An asparagine near the end of a helix lay at the centre of this site, with both its side chain and its backbone available for hydrogen bonds. The target was POP5, a protein subunit of ribonuclease P/MRP from Taphrinales, and the binder was an antibody Fv.

Target sequence: MVRLKNRYILFEVLHPSTEVLSISQRQLVDMLRDEVALNFGKHGSGLLASSLHLKYYSSMTGRGILQADRAHYRLAWAALTYLKLPGQHRVSNEAIGPVIKVLGISGTIRKAEERLISVDQHQLFIQG

Starting design: VH: QVQLVQSGAEVKKPGSSVKVSCKASGYTFSLFNVHWVRQAPGQGLEWMGVIFPMLGVADYNQRFKGRVTITADESTSTAYMELSSLRSEDTAVYYCARLEFSRHALDYWGQGTLVTVSS VL: DIVMTQTPLSLSVTPGQPASISCRSSRSLVRKYSGAGVHWYLQKPGQSPQLLIYKVSNRFIGVPDRFSGSGSGTDFTLKISRVEAEDVGVYYCSQNYDNTLTFGQGTKLEIK

The two are predicted to dock like this:
């Protein structure tokens, strides 16, 4: 019996203000699927149709975990990297508004969760 | 600098095939899609298809009904377009062009390759 | 297939005067979150096409600000506020909804 293997992409939505970005989990997934279609067409959309899942997203921290199958997670990674969120624009060569940063990629959901906890703890320690 | 350099002009007979190359430089080949667009003399632009180097697959304009094959060689950063069963109406300039992911547009184009199909 | 229809197919413009080119799609091209993948290209005489405007209204690098794009849904417009001699050529709109591109018929711009 063959087990399906996945990759877990830890990411963070960075916003220049202290306000929490009002993007639902459903909206974020829909935006990611749009980006895949625009960059990789029907082929990319088909490869991710059943495997792309947002396993975790907190509007409080702006951090999330995106699941994709091992064979095609690079498409999901590219979509996260190139996605432009509402309110993002450029002023004088600098992006203004929310951006997505990929923090790491893990082979199991447990390792992604451990990394998320570590990032949250580090952030709280620095703030203090 | 980003460049797409295409193979030279060709003269072909009806019923034969042509294979045009498009060698890319100045960027990481696998991170961009390559589209093929043709232009008959005095006519507009007609999309032929795309290769997704990251995926290793291609997609085609159904107007060509399986006559076109688009491939890529990652090791040489080269895309290829082969058109078979040539007809006189296939006489055109054939362009390759790069699609940039963040803009979703064809930002750099090759110089074009004239293919003449003479009966 | 998504059909892109340009009007007019030909323009003759006195230098310094504005020009406007319309492009209409057979279906809505707006995605809820990604906007519209509508782009404009200029093919100068004897040259390959070059990108002018991407995603409806964004100027590509080096494109003068006298070029602007607008539109939504099925209707898109390219405007040149003051036409110059170097603007001569054929203008094409295109759509990229799912990496299967289509182009308008082209609009030939000439100087009077």
């Amino acid at each position: 019996m063959v087990r399906l293997k996945n990759r877990y992409i830890l990411f963070e939505v960075l916003h220049p203000s202290t306000e929490v970005l009002s993007i639902s989990q459903r909206q974020l997934v829909d935006m990611l699927r749009d980006e895949v279609a625009l960059n990789f067409g029907k082929h990319g959309s088909g490869l991710l149709a059943s495997s792309l899942h947002l396993k975790y997203y907190s509007s409080m921290t702006g951090r999330g975990i995106l699941q994709a199958d091992r064979a095609h997670y690079r498409l999901a990674w590219a979509a996260l990297t190139y996605l432009k969120l509402p309110g993002q624009h450029r002023v004088s060569n600098e992006a203004i508004g929310p951006v997505i940063k990929v923090l790491g990629i893990s082979g199991t959901i447990r390792k992604a969760e451990e990394r998320l906890i570590s990032v949250d703890q580090h952030q709280l320690f620095i703030q203090g | 600098q980003v460049q797409l350099v295409q193979s030279g002009a060709e003269v072909k007979k009806p019923g034969s095939s042509v294979k045009v190359s498009c060698k890319a430089s100045g960027y990481t080949f696998s991170l961009f899609n390559v589209h093929w667009v043709r232009q008959a003399p005095g006519q507009g632009l007609e999309w032929m298809g795309v290769i997704f180097p990251m995926l290793g697959v291609a997609d085609y304009n159904q107007r060509f009904k399986g006559r076109v094959t688009i491939t890529a060689d990652e090791s040489t950063s080269t895309a290829y377009m082969e058109l078979s069963s040539l007809r006189s109406e296939d006489t055109a300039v054939y362009y390759c062009a790069r699609l940039e992911f963040s803009r979703h547009a064809l930002d750099y184009w090759g110089q074009g390759t004239l293919v003449t199909v003479s009966s | 297939d998504i059909v892109m229809t340009q009007t007019p197919l030909s323009l003759s413009v006195t230098p310094g005067q504005p020009a406007s080119i319309s492009c209409r799609s057979s279906r809505s091209l707006v995605r809820k979150y990604s906007g519209a993948g509508v782009h404009w290209y200029l093919q100068k005489p004897g040259q390959s096409p070059q990108l002018l405007i991407y995603k409806v209204s964004n100027r590509f690098i080096g494109v003068p600000d006298r070029f602007s794009g607008s539109g939504s849904g099925t209707d898109f417009t390219l405007k040149i506020s003051r036409v110059e001699a170097e603007d001569v050529g054929v203008y094409y709109c295109s759509q990229n909804y799912d990496n299967t591109l289509t182009f308008g018929q082209g609009t030939k711009l000439e100087i009077k």

All structures were computed, and every effect reported here reflects a model's assessment of the interface rather than a measurement. Numbering is sequential along each chain, not by an antibody scheme. Binder residues are marked VH or VL, and unmarked numbered residues belong to the target.

That asparagine, Asn39, began with hydrogen bonds to VH Asn33, VH His104 and VL Asn99. On one side, CDR-H2 covered Phe40, His43 and Leu75, while VH Phe101 reached Tyr82. On the other, CDR-L1 lay along the helix from Gln27 to Leu38. Each round altered the working design, the best found up to then, and was compared with it.

## Round 1: VH position 31

In the VH Leu31 to Phe variant, predicted binding was about as strong as in the working design. The leucine, in CDR-H1, had no consistent contact with the target, and the larger ring only grazed Tyr82. VH Leu55 gained contact with Phe40, but with no net benefit, leucine stayed.

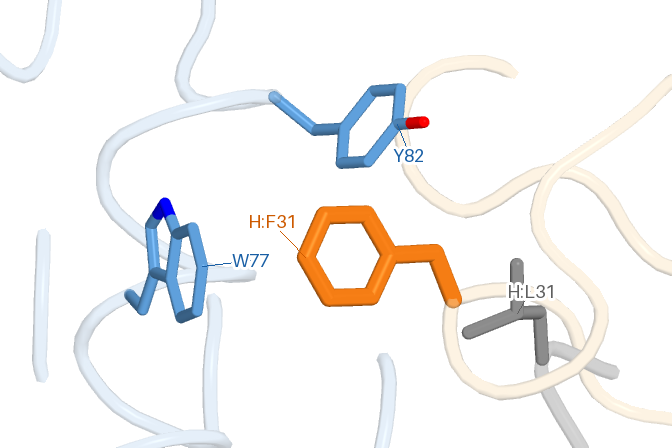
VH Leu31 to Phe near Trp77 and Tyr82, with the old side chain in gray, the new one in orange and target residues in blue. These views use one predicted model apiece and draw its polar contacts as dashes; the text counts only contacts that most of the models share.

## Round 2: VL position 34

For VL Ser34 to Thr, predicted binding moved neither up nor down. This CDR-L1 serine brushed Asp34, Glu35 and Leu38, whereas threonine rested against Leu38. Its extra methyl group suited a nonpolar neighbour but apparently added little, and serine remained.

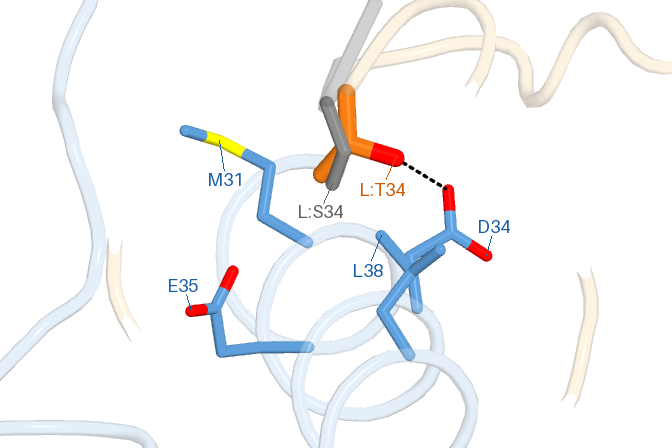
VL Ser34 to Thr beside Met31, Asp34, Glu35 and Leu38.

## Round 3: VL position 31

Carrying VL Arg31 to Ala, the binder was predicted to be severely impaired. The CDR-L1 arginine had lain against Asp34 and Leu38 and formed a salt bridge with Asp34. Alanine offers neither that reach nor that charge, and the model could no longer place the binder reliably. Arginine was retained.

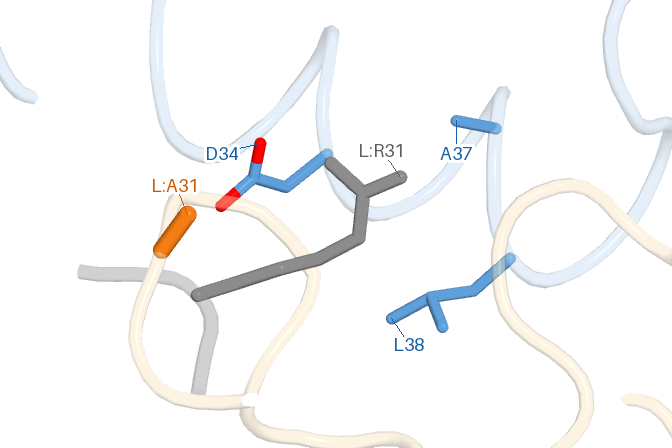
VL Arg31 to Ala, overlaid on the earlier design's pose, with Asp34, Ala37 and Leu38.

## Round 4: VH position 101

VH Phe101 to Ile was predicted to preserve affinity. In CDR-H3, the ring had touched Asn39, Phe40 and Tyr82, of which isoleucine kept only Tyr82. Nearby, VH Met54 lost Phe40 and Leu75 while VH Phe52 picked up Leu75. An aromatic ring therefore seemed dispensable here, although the substitution was not adopted.

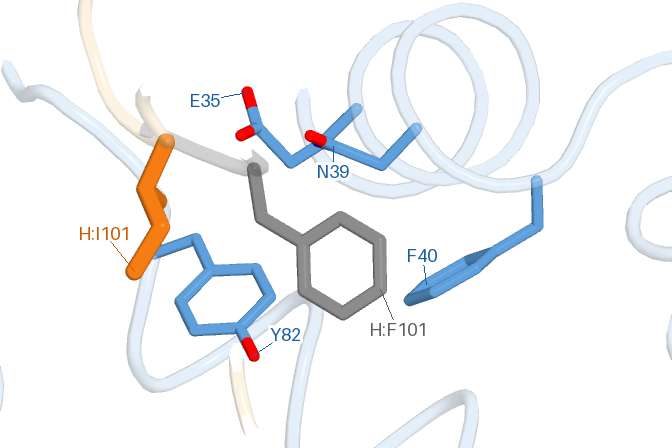
VH Phe101 to Ile among Glu35, Asn39, Phe40 and Tyr82.

## Round 5: VL position 33

With VL Tyr33 to Val, the modelled association was weaker than in the working design. The CDR-L1 tyrosine had spread across Gln27, Asp30 and Met31. Valine was probably too short to cover that stretch of helix, though the variant's placement was too uncertain to show its contacts. Tyrosine stayed.

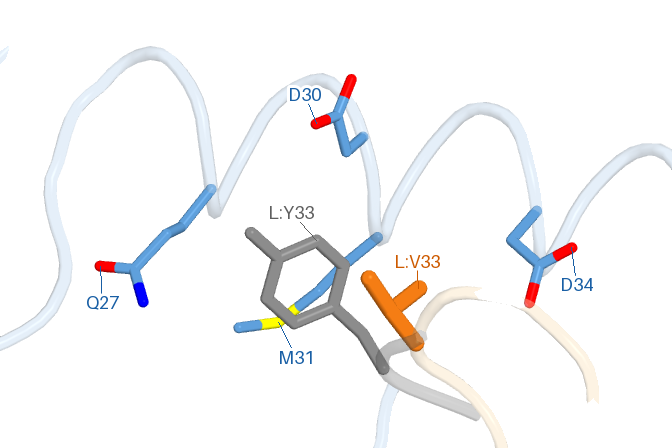
VL Tyr33 to Val facing Gln27, Asp30, Met31 and Asp34.

## Round 6: VL position 99

VL Asn99 to Ser shifted predicted binding upward. The CDR-L3 asparagine had hydrogen-bonded to the backbone of Leu38 and Asn39, whereas serine engaged that of Ala37, Leu38, Phe40 and Gly41. New backbone hydrogen bonds also joined VH Phe101 to Asn39 and VL Tyr33 to Asp34.

Helix ends expose carbonyl groups that lack partners, and a short hydroxyl side chain plausibly fitted among them more closely than an amide. Serine entered the working design.

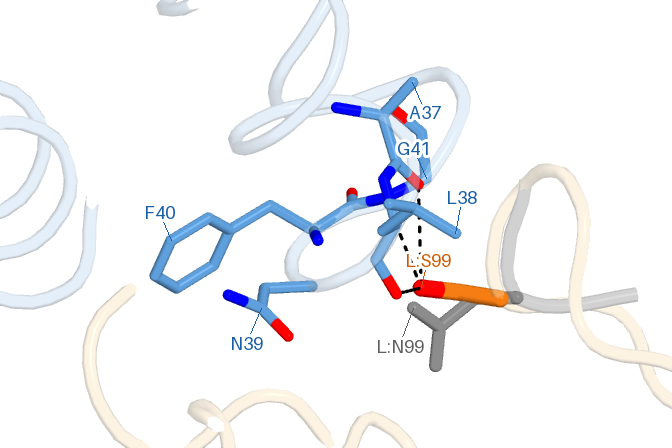
VL Asn99 to Ser against the target segment from Ala37 to Gly41.

## Round 7: VL position 30

Bearing VL Val30 to Glu, the binder was essentially unchanged in predicted binding. Neither side chain at this CDR-L1 position held a contact with the target. Nearby, VL Lys32 gained a salt bridge with Asp30 but also approached the positively charged Arg26, effects that may have cancelled. Glutamate was not kept.

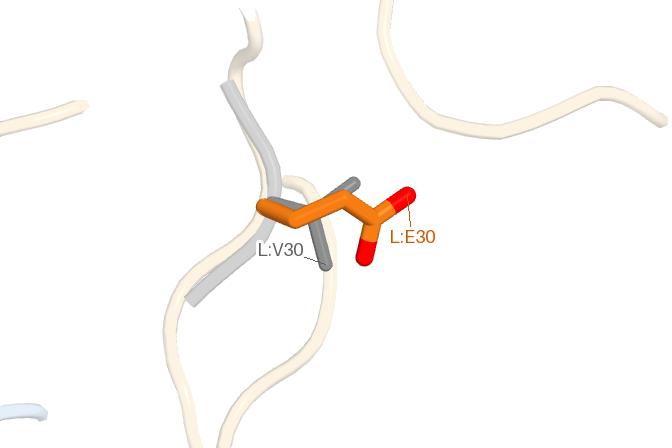
VL Val30 to Glu, with no target residue close enough to be drawn.

## Round 8: VL position 99

VL Ser99 to Asp was classed as strongly affinity-lowering in the prediction. Serine had bonded to the backbone around the helix end, while the variant yielded no dependable binding arrangement. Aspartate normally cannot donate a side-chain hydrogen bond, and its negative charge would probably be repelled by the carbonyl oxygens there. Serine was retained.

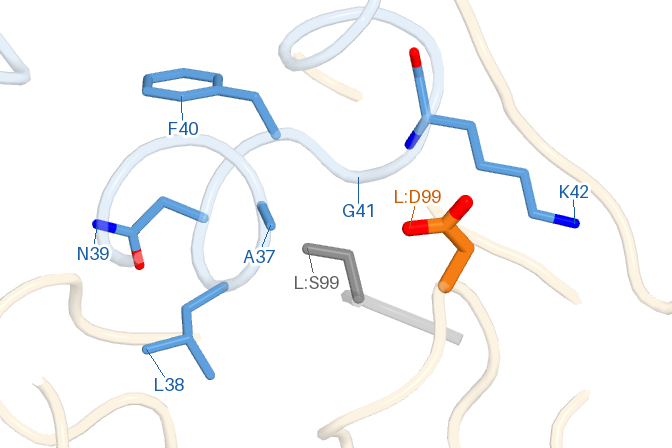
VL Ser99 to Asp, overlaid on the earlier design's pose, beside the segment from Ala37 to Lys42.

## Round 9: VL positions 30 and 37

In the variant combining VL Val30 to Gln with VL Gly37 to Val, computed binding was stronger than in the working design. Neither original CDR-L1 residue had a lasting target contact. The glutamine also made none, but the new valine met Leu38. VL Ser34 gained a hydrogen bond to Asp34 and VH His104 one to Asn39, while those from VL Tyr33 to Asp34 and VL Ser99 to Phe40 disappeared.

Nonpolar contact with Leu38 is an attractive explanation, but neither substitution was tested alone, so the gain belonged to the pair. Both were carried forward.

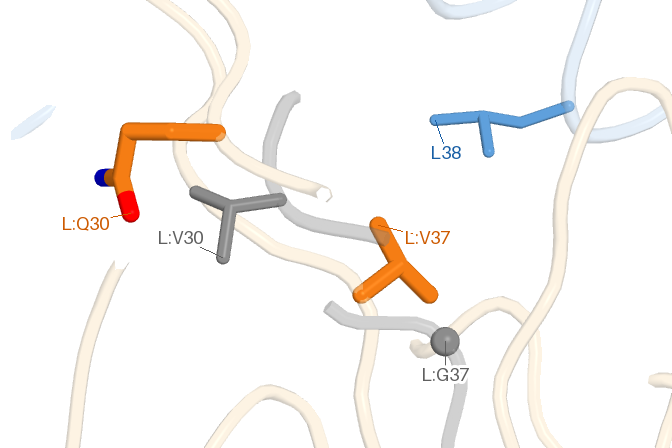
VL Val30 to Gln and VL Gly37 to Val, shown with Leu38.

## Round 10: VL position 96

For VL Asn96 to Ser, the predicted direction of binding was downward. This CDR-L3 asparagine had hydrogen-bonded to the Leu38 backbone, whereas serine only skimmed that residue. The backbone bond from VH Phe101 to Asn39 also vanished. Serine was probably too short at this position, and asparagine stayed.

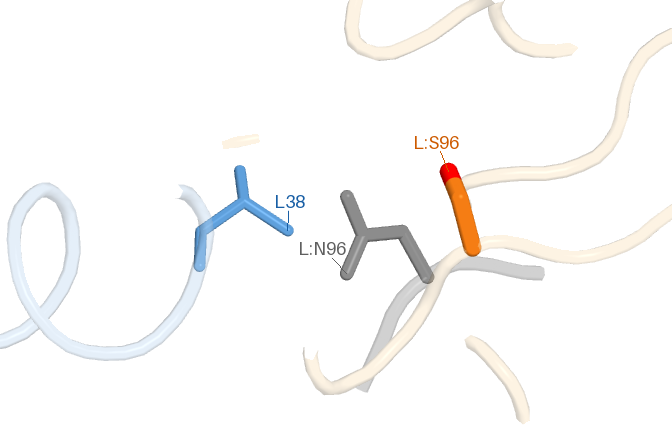
VL Asn96 to Ser next to Leu38.

## Round 11: VL position 34

Carrying VL Ser34 to Thr, now on the updated working design, the binder was unchanged in expected affinity. Both side chains lay against Asp34 and hydrogen-bonded to it. Either small hydroxyl residue seemed adequate, so serine remained.

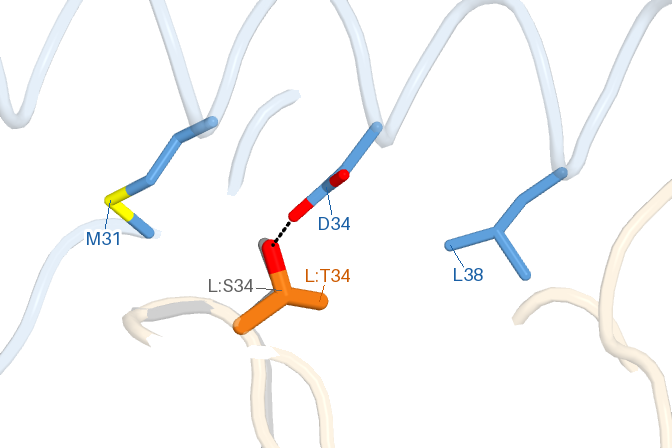
VL Ser34 to Thr with Met31, Asp34 and Leu38.

## Round 12: VL position 99

VL Ser99 to Gly was predicted to lower affinity. Serine's hydrogen bonds to the backbone of Leu38 and Gly41 gave way to a link between main chains at Ala37, and VH His104 lost its bond to Asn39. Taken with the asparagine and aspartate results, this suggested that the position needed a small, neutral side chain able to donate a hydrogen bond. Serine was kept.

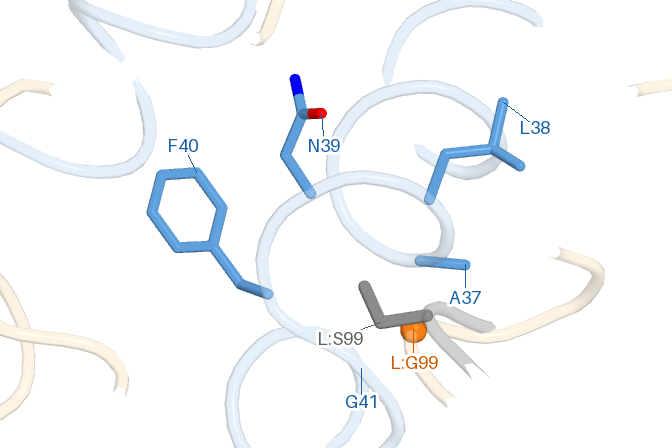
VL Ser99 to Gly alongside the segment from Ala37 to Gly41.

## Round 13: VH position 101

In the VH Phe101 to Tyr variant, modelled binding matched that of the working design. Both residues touched Asn39, Phe40 and Tyr82 and made the backbone hydrogen bond to Asn39. The added hydroxyl found no new partner, and tyrosine was not adopted.

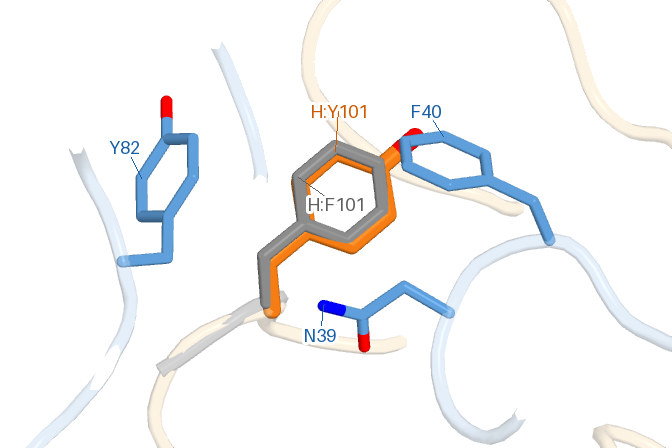
VH Phe101 to Tyr near Asn39, Phe40 and Tyr82.

## Round 14: VH position 31

VH Leu31 to Phe, repeated in the newer background, moved predicted binding downward. Leucine now grazed Tyr82, but phenylalanine had no consistent contact. Distant contacts shifted too, with VL Tyr33 losing Gln27 and VL Asp98 gaining Ala37. The local contacts did not readily explain the decline, but a substitution that was neutral in round 1 had become costly in a different context. Leucine stayed.

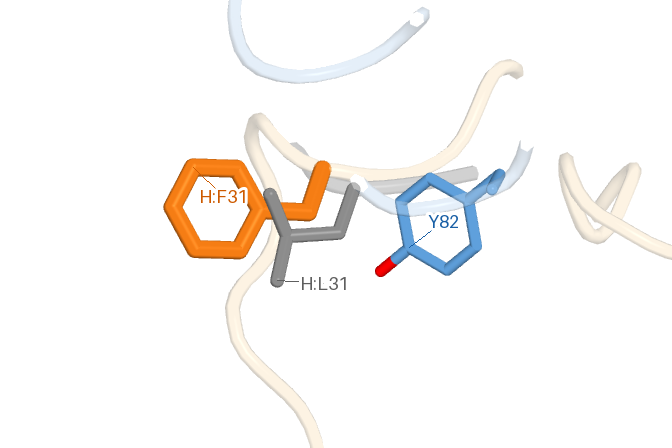
VH Leu31 to Phe beside Tyr82.

## Round 15: VL position 31

With VL Arg31 to Trp, the binder was greatly impaired in predicted binding. Tryptophan still covered Asp34 and Leu38 and also reached Ala37, but the salt bridge was gone, as was the hydrogen bond from VL Ser34 to Asp34. Since both a small and a bulky neutral residue fared poorly, the positive charge was probably what mattered. Arginine was retained.

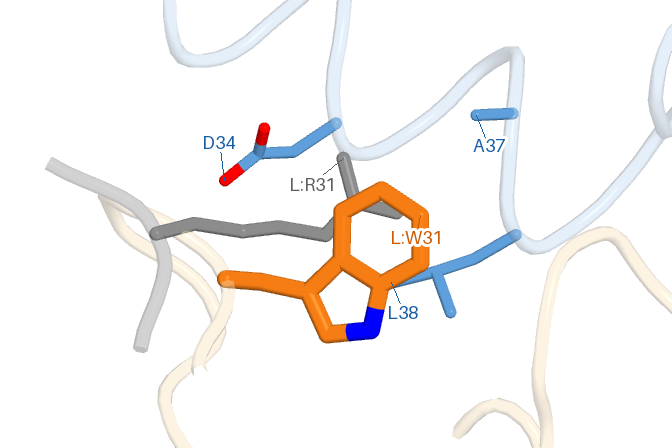
VL Arg31 to Trp against Asp34, Ala37 and Leu38.

## Round 16: VH position 101

VH Phe101 to Pro was predicted to enhance affinity. Proline kept the backbone hydrogen bond to Asn39 and the contact with Tyr82, but gave up the ring's contacts with Asn39 and Phe40. VH Phe52 gained His43 and VH Met54 gained Ala78, while VH His104 and VL Asn96 lost their hydrogen bonds to Asn39 and Leu38, respectively.

This exchange did not clearly account for the gain. Because isoleucine and tyrosine had been neutral, proline's restriction of the backbone may have helped by holding CDR-H3 in a suitable shape. It was carried forward.

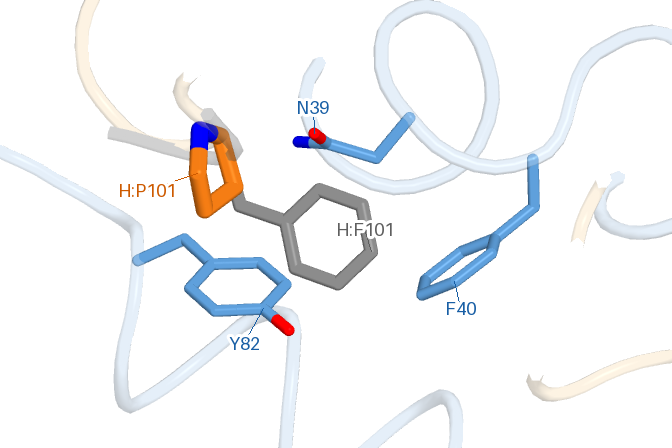
VH Phe101 to Pro with Asn39, Phe40 and Tyr82.

## What the target wanted

The best design overall combined VH Phe101 to Pro, VL Val30 to Gln, VL Gly37 to Val and VL Asn99 to Ser. It was predicted to bind far better than the starting design, with a confidently modelled interface.

Final design: VH: QVQLVQSGAEVKKPGSSVKVSCKASGYTFSLFNVHWVRQAPGQGLEWMGVIFPMLGVADYNQRFKGRVTITADESTSTAYMELSSLRSEDTAVYYCARLEPSRHALDYWGQGTLVTVSS VL: DIVMTQTPLSLSVTPGQPASISCRSSRSLQRKYSGAVVHWYLQKPGQSPQLLIYKVSNRFIGVPDRFSGSGSGTDFTLKISRVEAEDVGVYYCSQNYDSTLTFGQGTKLEIK

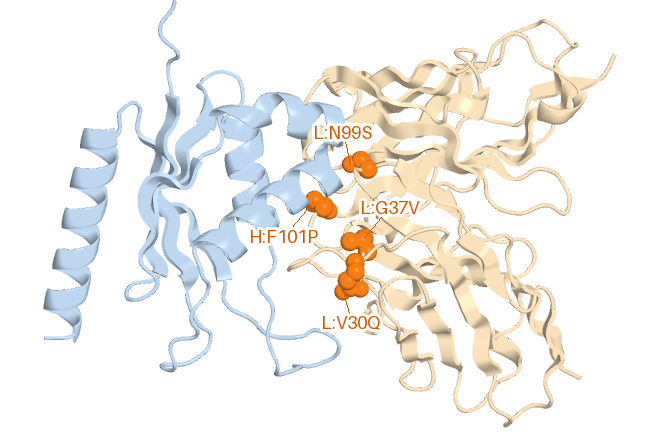
The whole final complex, with the target in pale blue, the binder in pale orange and the side chains that differ from the start as orange spheres.

Along the helix, the predictions favored a positively charged arginine at VL 31 for Asp34, a broad aromatic residue at VL 33 over Gln27, Asp30 and Met31, and either serine or threonine at VL 34. Valine at VL 37 met Leu38, though its benefit was seen only together with glutamine at VL 30. At the helix end, they favored serine at VL 99 and the longer asparagine at VL 96.

On the VH side, proline was preferred at position 101, beside Asn39 and Tyr82. VH Phe52, VH Met54 and VH Leu55 covered the nonpolar patch around Phe40 and Leu75, while VH Asn33 bonded to Asn39 and VH His104 to Glu35, although none of these was varied.

The predictions argued against removing the charge at VL 31, shortening VL 33 or VL 96, placing aspartate or glycine at VL 99, and enlarging VH 31 to phenylalanine. Overall, they favored matched charge and well-placed hydrogen bonds over added bulk.